# Antibody Fv variants against an HTH arsR-type domain-containing protein

Target, a bacterial HTH arsR-type domain-containing protein: MRLLADPTRIKILWALLQCETSVACLAGVVGAAPAAVSQHLGKLRLAGLVESRRVGSYIYYTAESPRVRALLAEALNQSQFIQQVAGRQS

Starting Fv, with heavy (HC) and light (LC) chains each numbered sequentially: VH: EVQLVQSGAEVKKPGESLKISCKGSGYTSTFDVIGWVRQMPGKGLEWMGIIFLTLNVTRYSPSFQGQVTISADKSITTAYLQWSSLKASDTAMYYCARSGDNMIYDYWGQGTLVTVSS VL: DIVMTQTPLSSPVTLGQPASISCRSSQSLLDDDGNTHLSWLQQRPGQPPRLLIYDVSNRESGVPDRFSGSGAGTDFTLKISRVEAEDVGVYYCMQNYNGLGTFGGGTKVEIK

Co-folded model of the target and the binder:
Amino acid sequence: MRLLADPTRIKILWALLQCETSVACLAGVVGAAPAAVSQHLGKLRLAGLVESRRVGSYIYYTAESPRVRALLAEALNQSQFIQQVAGRQS
Amino acid sequence: EVQLVQSGAEVKKPGESLKISCKGSGYTSTFDVIGWVRQMPGKGLEWMGIIFLTLNVTRYSPSFQGQVTISADKSITTAYLQWSSLKASDTAMYYCARSGDNMIYDYWGQGTLVTVSS
Amino acid sequence: DIVMTQTPLSSPVTLGQPASISCRSSQSLLDDDGNTHLSWLQQRPGQPPRLLIYDVSNRESGVPDRFSGSGAGTDFTLKISRVEAEDVGVYYCMQNYNGLGTFGGGTKVEIK
């Protein structure tokens, strides 16, 4: 899925599988400006992979855990398969 | 509710290694963040770096990258600050600070005085 | 790197009189959610830092209402409406826009 071509987006989803959190925290985790993180979250929310809720002046995001786990597992499986094929060619 | 207790004062010689600790209690979030702050004698505060305890993700301020190691043991809610070879210029007070998932550092440890002299 | 510039460096104040501390950031600290990542810390003599104000103007629990924060964009102010003896210490502004912060140089408040 093209949504997982960006390493930053993968890291955001991985963090959200651990716990609901804010853009500020995610910006700290990935080492990016909050605006860049917000753009990633907007795309992920439109794709149904994250949801948001407002708590006071903060917006918190949660992962749609079954779909996110499935997408990340597929990405890892493809990576492991490629490594196995490359290793056998020697 | 949240408490941060730092390890005791240290007197060291140049070239020695050192690892100091910051133990927390009362955490309610898996994204608890511990930051380390240096205060040289008579000087202001400087961020050294931060660690996200559950994720074990570490970020360093540019001037401290490669100078210290920040690590954690999340099973005992403890963060560490570590030098492989101390210099006299490392003489300072070192504070840890905690944030939850909102990135507001609302709790501060008591400080660990490190003295490095011949 | 976001540079934080504090003025004045020292603020001697008569008991009961106001004090005002200025802080400027080298860029806007405002995010897309409308939050501004600016805090004020107090460090009393011989003590660790203590959070006073977060998000420009929100007092942390237990902070007296004589402390107030204001500002927008890159210019911020901490005010103490009536300085008391326990307010002696050094005050720092701090930003953590990208999670990892920087401090202002500090302002020493003392009783003259």

All structures and binding outcomes here are computed predictions, not laboratory measurements.

Variant 1. HC leucine 55 to isoleucine alters a CDR-H2 residue that rests against target Trp14, Ala15, Gln18 and Val29. Predicted affinity is about the same, so the starting design remains the incumbent. Isoleucine keeps all these contacts except Ala15, suggesting that this largely nonpolar helical patch tolerates a change in branching.

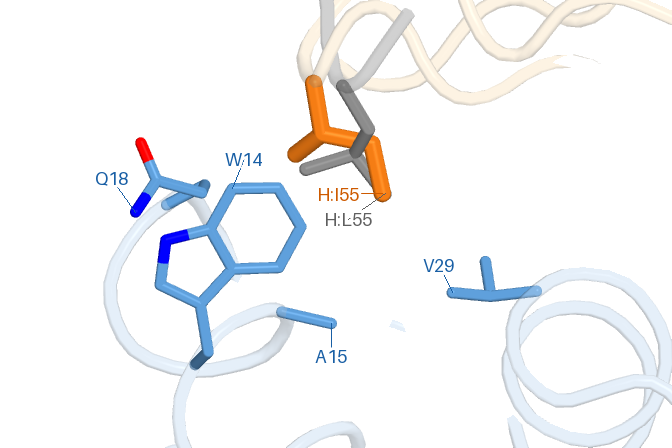
HC leucine 55 to isoleucine, with the old side chain gray, the new one orange, and target Trp14, Ala15, Gln18 and Val29 blue. Here and below, any dashes link polar atoms that lie close in one sampled model; the text counts only contacts that most of the models share.

Variant 2. HC phenylalanine 52 to glutamine is paired with LC tyrosine 54 to serine. The CDR-H2 phenylalanine covers target Gly28 and Val29, while the framework tyrosine grazes target Tyr58. The pair comes out behind in the prediction and yields no reliable bound structure. A polar amide probably covers that helix surface less well than a flat ring, though either substitution could be responsible.

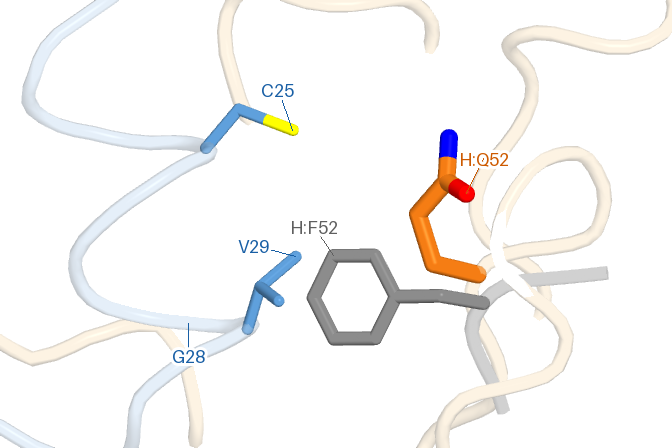
HC phenylalanine 52 to glutamine, with target Cys25, Gly28 and Val29.

Variant 3. HC leucine 55 to isoleucine returns, alongside LC aspartate 33 to glutamate in CDR-L1. The leucine sits on the patch around target Trp14, and the aspartate touches target Ile59. The modelled interaction is essentially unchanged, and neither substitution is kept. Isoleucine again loses target Ala15, while the longer glutamate adds target Val23 without evident benefit.

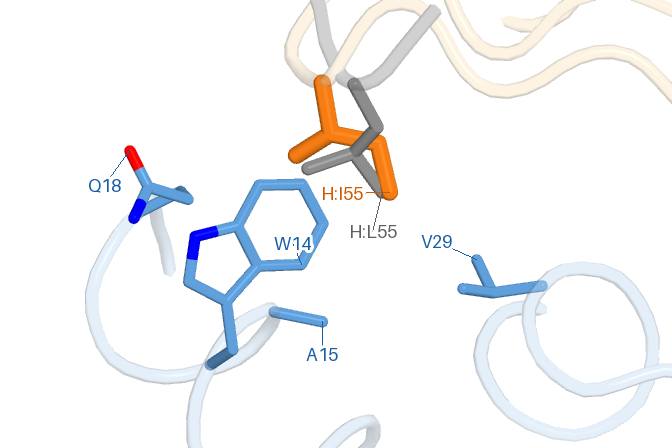
HC leucine 55 to isoleucine, beside target Trp14, Ala15, Gln18 and Val29.

Variant 4. HC leucine 55 to serine changes the same contact with target Trp14, Ala15, Gln18 and Val29. This variant is predicted to bind worse, and its placement on the target is uncertain. Since isoleucine is tolerated, the patch seems to need hydrophobic bulk that a small, polar serine cannot supply.

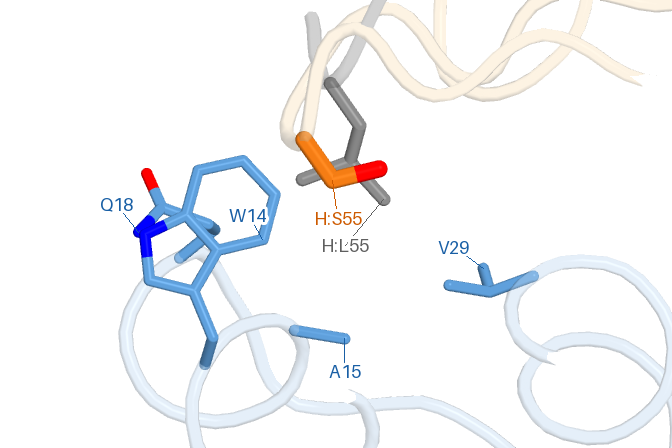
HC leucine 55 to serine, with target Trp14, Ala15, Gln18 and Val29.

Variant 5. HC phenylalanine 31 to methionine replaces a CDR-H1 ring lying against target Cys19, Thr21 and Cys25. Predicted affinity is higher, and this becomes the incumbent. Methionine touches both cysteines, and HC Thr54 now meets target Cys19. A flexible nonpolar chain may fit this junction of loop and helix more easily than a rigid ring.

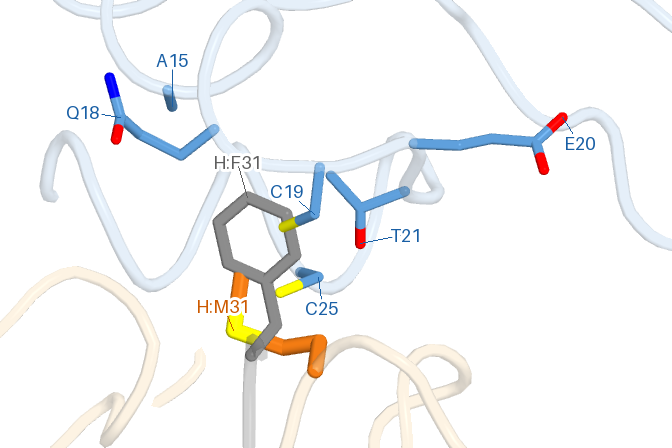
HC phenylalanine 31 to methionine, near target Cys19, Thr21 and Cys25.

Variant 6. HC valine 33 to isoleucine comes with LC asparagine 98 to threonine. The CDR-H1 valine has no consistent target contact, and the CDR-L3 asparagine skims target Ala27, Gly28 and Ala32 through Pro34. The modelled interaction gets stronger, and both substitutions carry forward. Isoleucine just reaches target Cys25 and threonine settles on target Ala32, while HC Thr54 leaves target Cys19. Extra nonpolar surface against small residues may help, but neither substitution can be credited alone.

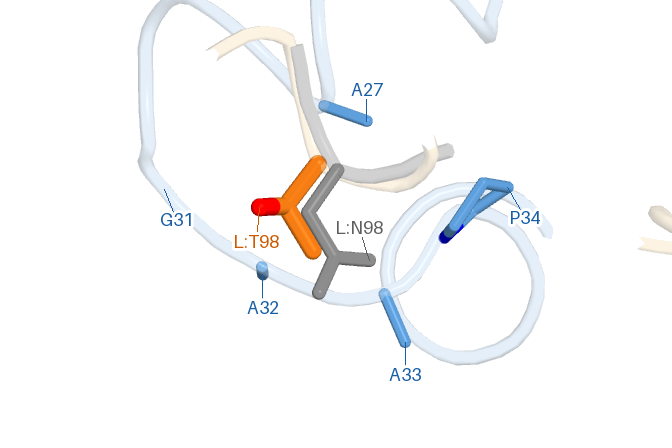
LC asparagine 98 to threonine, near target Ala27, Ala32 and Pro34.

Variant 7. LC aspartate 33 to valine is combined with LC glycine 99 to histidine. The aspartate contacts target Ile59, and the CDR-L3 glycine brushes target Gly28. The result is expected to be a weaker binder than the incumbent. Valine retains Ile59 and histidine presses on Gly28. The HC gains contacts, but HC Asp101 loses its hydrogen bond to target Tyr60, and CDR-L1 releases target Pro34 and Ala35. Histidine's bulk may shift the interface, although its effect is not isolated.

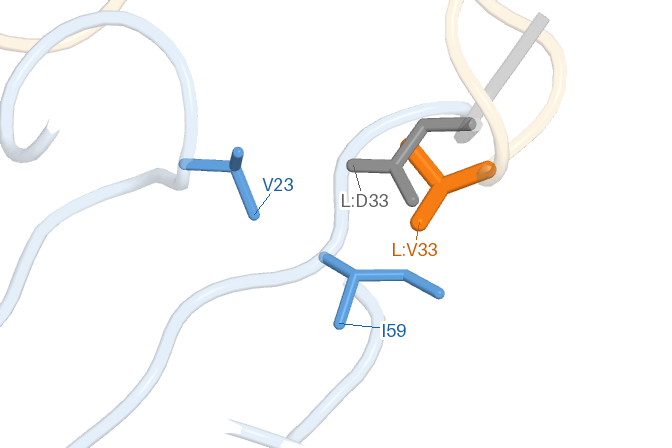
LC aspartate 33 to valine, with target Val23 and Ile59.

Variant 8. HC methionine 103 to valine changes the CDR-H3 residue seated on target Ala24 and Cys25. Predicted affinity is lower. Valine touches the same pair, while LC Thr98 loses target Ala32 and LC Asp32 gains a hydrogen bond to target Ser38. A short, branched side chain probably fills the space against this helix less well.

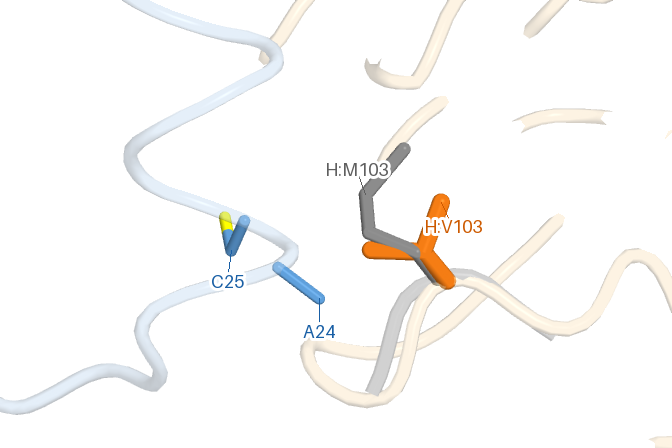
HC methionine 103 to valine, with target Ala24 and Cys25.

Variant 9. LC asparagine 35 to methionine accompanies LC glycine 99 to leucine. The CDR-L1 asparagine hydrogen-bonds to the backbone of target Ser57 and leans on target Tyr58; the glycine lightly touches target Gly28. This variant comes out far behind in the prediction, with no dependable binding geometry. Methionine cannot replace the amide's hydrogen bond, and leucine may crowd the target helix, so both could contribute.

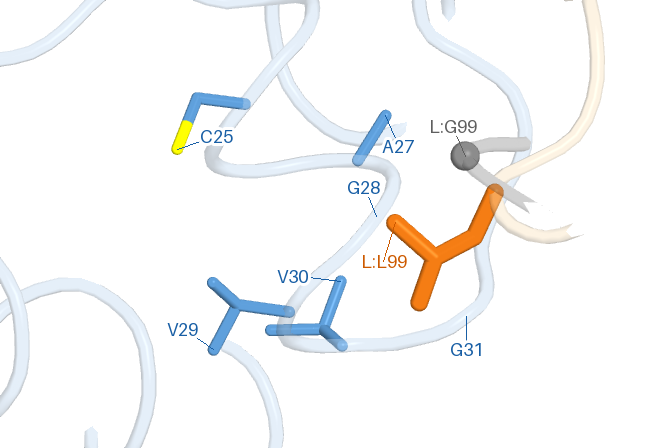
LC glycine 99 to leucine, overlaid on the incumbent's pose, near target Ala27, Gly28 and Val29.

Variant 10. HC aspartate 101 to proline alters a CDR-H3 residue that lies against and hydrogen-bonds to target Tyr60, while its backbone bonds to target Ser22. The variant is predicted to bind better and becomes the incumbent. Proline gives up the Tyr60 hydrogen bond, keeps the other contacts and adds target Thr21. Elsewhere, HC Arg59 bonds to the backbone of target Val29, HC Ile104 meets target Tyr58, and LC Asp33 bonds to target Tyr61, while some LC contacts at target Ala32, Pro34 and Ala35 disappear. Proline plausibly stiffens the loop in a suitable shape and offers Tyr60 a nonpolar partner.

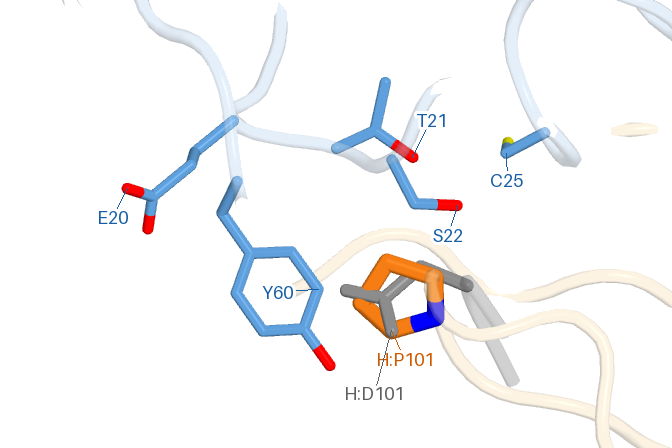
HC aspartate 101 to proline, near target Thr21, Ser22 and Tyr60.

Variant 11. LC glycine 99 to proline replaces a residue now in faint contact with target Ala24 and Gly28. The modelled interaction gets weaker. Proline lies against target Ala27 and Gly28, and HC Arg59 is no longer close to the like-charged target Lys11, so the contacts do not explain the loss. The loop may need glycine's small size or backbone freedom.

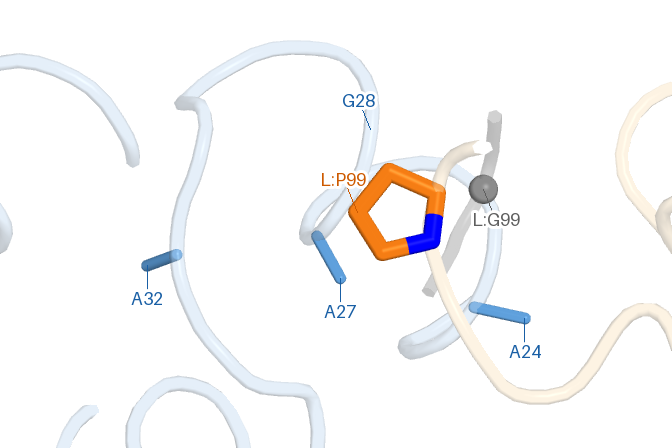
LC glycine 99 to proline, near target Ala24, Ala27 and Gly28.

Variant 12. HC threonine 58 to alanine joins HC proline 101 to aspartate. The CDR-H2 threonine makes no lasting target contact, while the proline engages target Thr21, Ser22 and Tyr60. Predicted affinity is much lower. Aspartate restores the Tyr60 hydrogen bond, but the contacts that HC Arg59, HC Ile104 and LC Asp33 gain in variant 10 vanish. This fits a preference for proline, though the alanine may add an indirect cost.

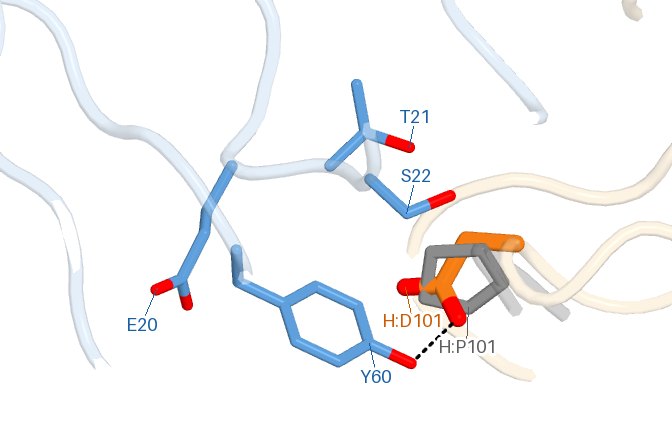
HC proline 101 to aspartate, near target Thr21, Ser22 and Tyr60.

Variant 13. LC tyrosine 54 to arginine changes the framework residue at the fringe of target Tyr58. The prediction is about level, and the incumbent stays. Arginine hydrogen-bonds to Tyr58 and HC Asn102 reaches target Tyr60, but HC Ile104 loses Tyr58. These changes may offset one another.

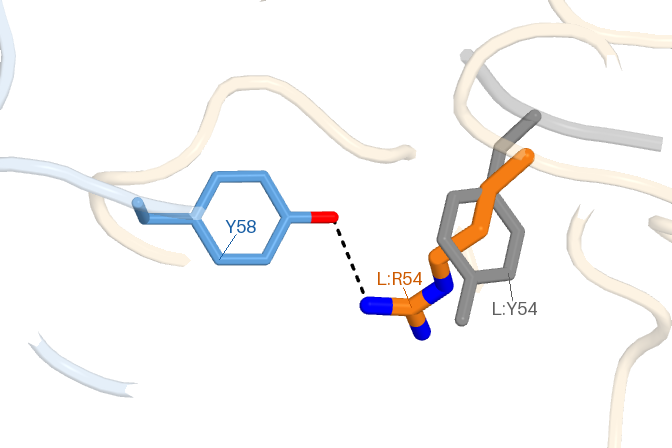
LC tyrosine 54 to arginine, with target Tyr58.

Variant 14. LC tyrosine 97 to phenylalanine removes the hydroxyl from a CDR-L3 ring resting on target Pro34. Expected binding hardly moves, so tyrosine is retained. Phenylalanine makes the same contact, suggesting that the ring suffices against the proline.

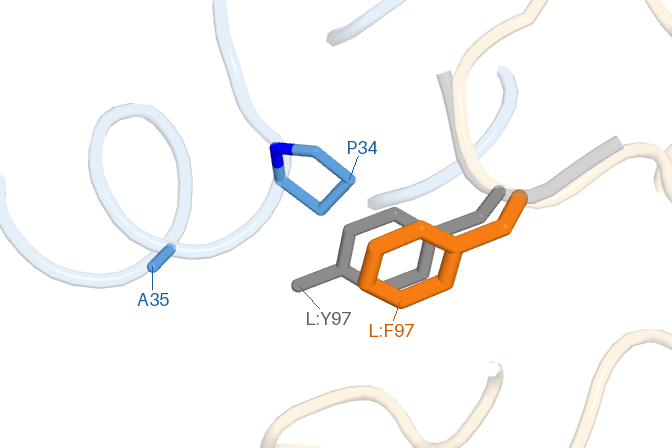
LC tyrosine 97 to phenylalanine, with target Pro34 and Ala35.

Variant 15. HC methionine 103 to phenylalanine revisits the contact with target Ala24 and Cys25. The variant is expected to be a much weaker binder. The ring touches both residues, and contacts appear from HC Pro101 to target Cys25 and from LC Asn35 to target Ser57. However, HC Val57 loses target Trp14, and LC Asp33 loses its bond to target Tyr61. Taken with variant 8, this suggests a space suited to a slender, flexible chain.

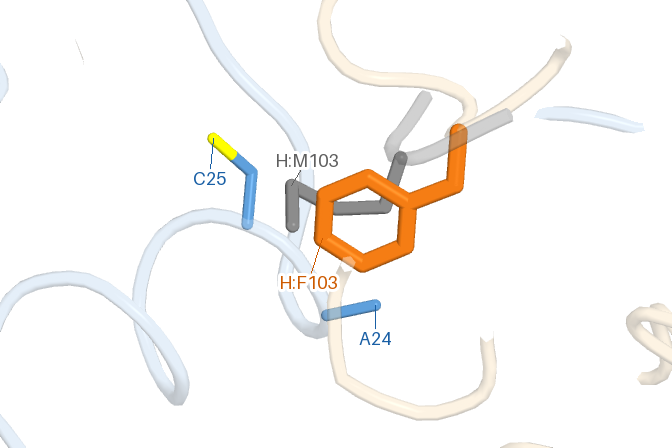
HC methionine 103 to phenylalanine, with target Ala24 and Cys25.

Variant 16. HC methionine 31 to glutamate is paired with LC aspartate 55 to threonine. The methionine now touches target Cys19, Thr21 and Cys25, and the CDR-L2 aspartate hydrogen-bonds to target Tyr58. The pair is predicted to bind worse. Glutamate only grazes Cys19, and threonine contacts Tyr58 without the bond. New contacts from HC Thr30 to the backbone of target Glu20 and from HC Leu55 to Cys19 do not compensate. A charge at a nonpolar patch, the missing bond, or both may be the cause.

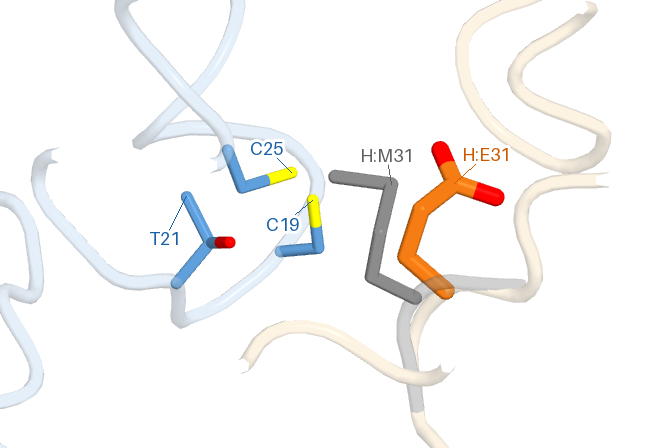
HC methionine 31 to glutamate, with target Cys19, Thr21 and Cys25.

Variant 17. LC aspartate 32 to glutamate lengthens a CDR-L1 side chain touching target Ser38. Predicted affinity stays about where it is, and the incumbent stands. Glutamate keeps the contact, and LC Asp33 picks up target Val23. This spot apparently accepts either acid.

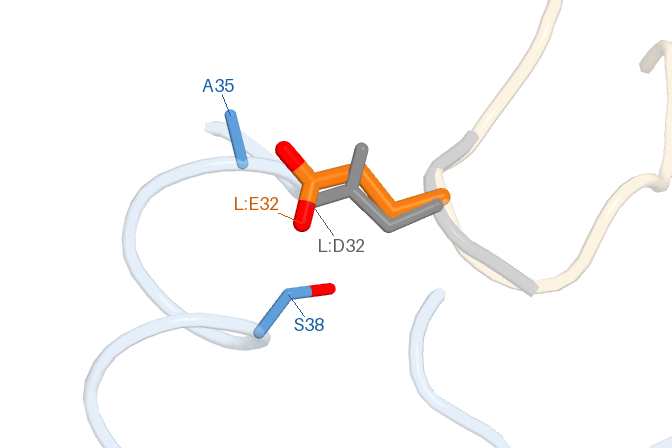
LC aspartate 32 to glutamate, with target Ala35 and Ser38.

The best design overall is variant 10: VH: EVQLVQSGAEVKKPGESLKISCKGSGYTSTMDIIGWVRQMPGKGLEWMGIIFLTLNVTRYSPSFQGQVTISADKSITTAYLQWSSLKASDTAMYYCARSGPNMIYDYWGQGTLVTVSS VL: DIVMTQTPLSSPVTLGQPASISCRSSQSLLDDDGNTHLSWLQQRPGQPPRLLIYDVSNRESGVPDRFSGSGAGTDFTLKISRVEAEDVGVYYCMQNYTGLGTFGGGTKVEIK

It carries HC Met31, HC Ile33, HC Pro101 and LC Thr98. It is predicted to bind far better than the starting Fv, and its interface is modelled with confidence.

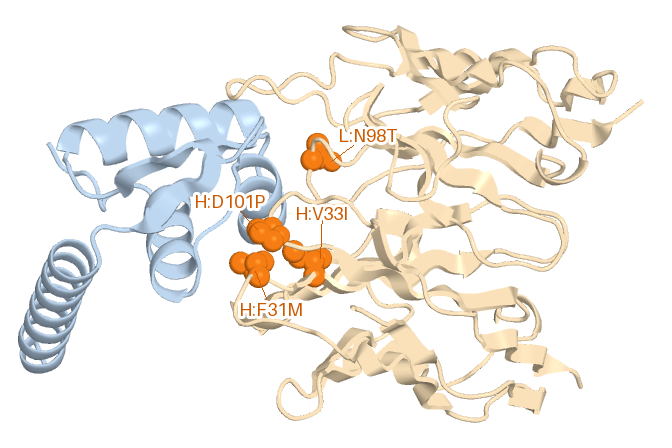
The final complex, with the target pale blue, the binder pale orange and side chains that differ from the start as orange spheres.

Against the target's helices and the adjoining loop, the predictions favor well-fitted nonpolar side chains. These are methionine at HC 31 beside target Cys19 and Cys25, methionine at HC 103 on target Ala24 and Cys25, and leucine or isoleucine at HC 55 by target Trp14 and Val29. Either tyrosine or phenylalanine serves at LC 97 on target Pro34. HC Phe52, HC Ile33 and LC Thr98 also look worth keeping, though the evidence comes only from paired substitutions.

Toward the target's strand, the predictions favor proline at HC 101, with its ring on target Tyr60 and its backbone bonded to target Ser22. The best model also uses polar side chains for hydrogen bonds: LC Asn35 to the backbone of target Ser57, LC Asp55 to target Tyr58, LC Asp33 to target Tyr61 and, on the helix, HC Arg59 to the backbone of target Gly28 and Val29. None of these polar residues is tested alone.

The predictions disfavor serine at HC 55, valine or phenylalanine at HC 103, and possibly a charge at HC 31. Every variant that replaces LC Gly99 comes out behind in the prediction, although only proline is tested there by itself. An added contact does not reliably raise predicted affinity, and side-chain fit and loop shape appear to matter more.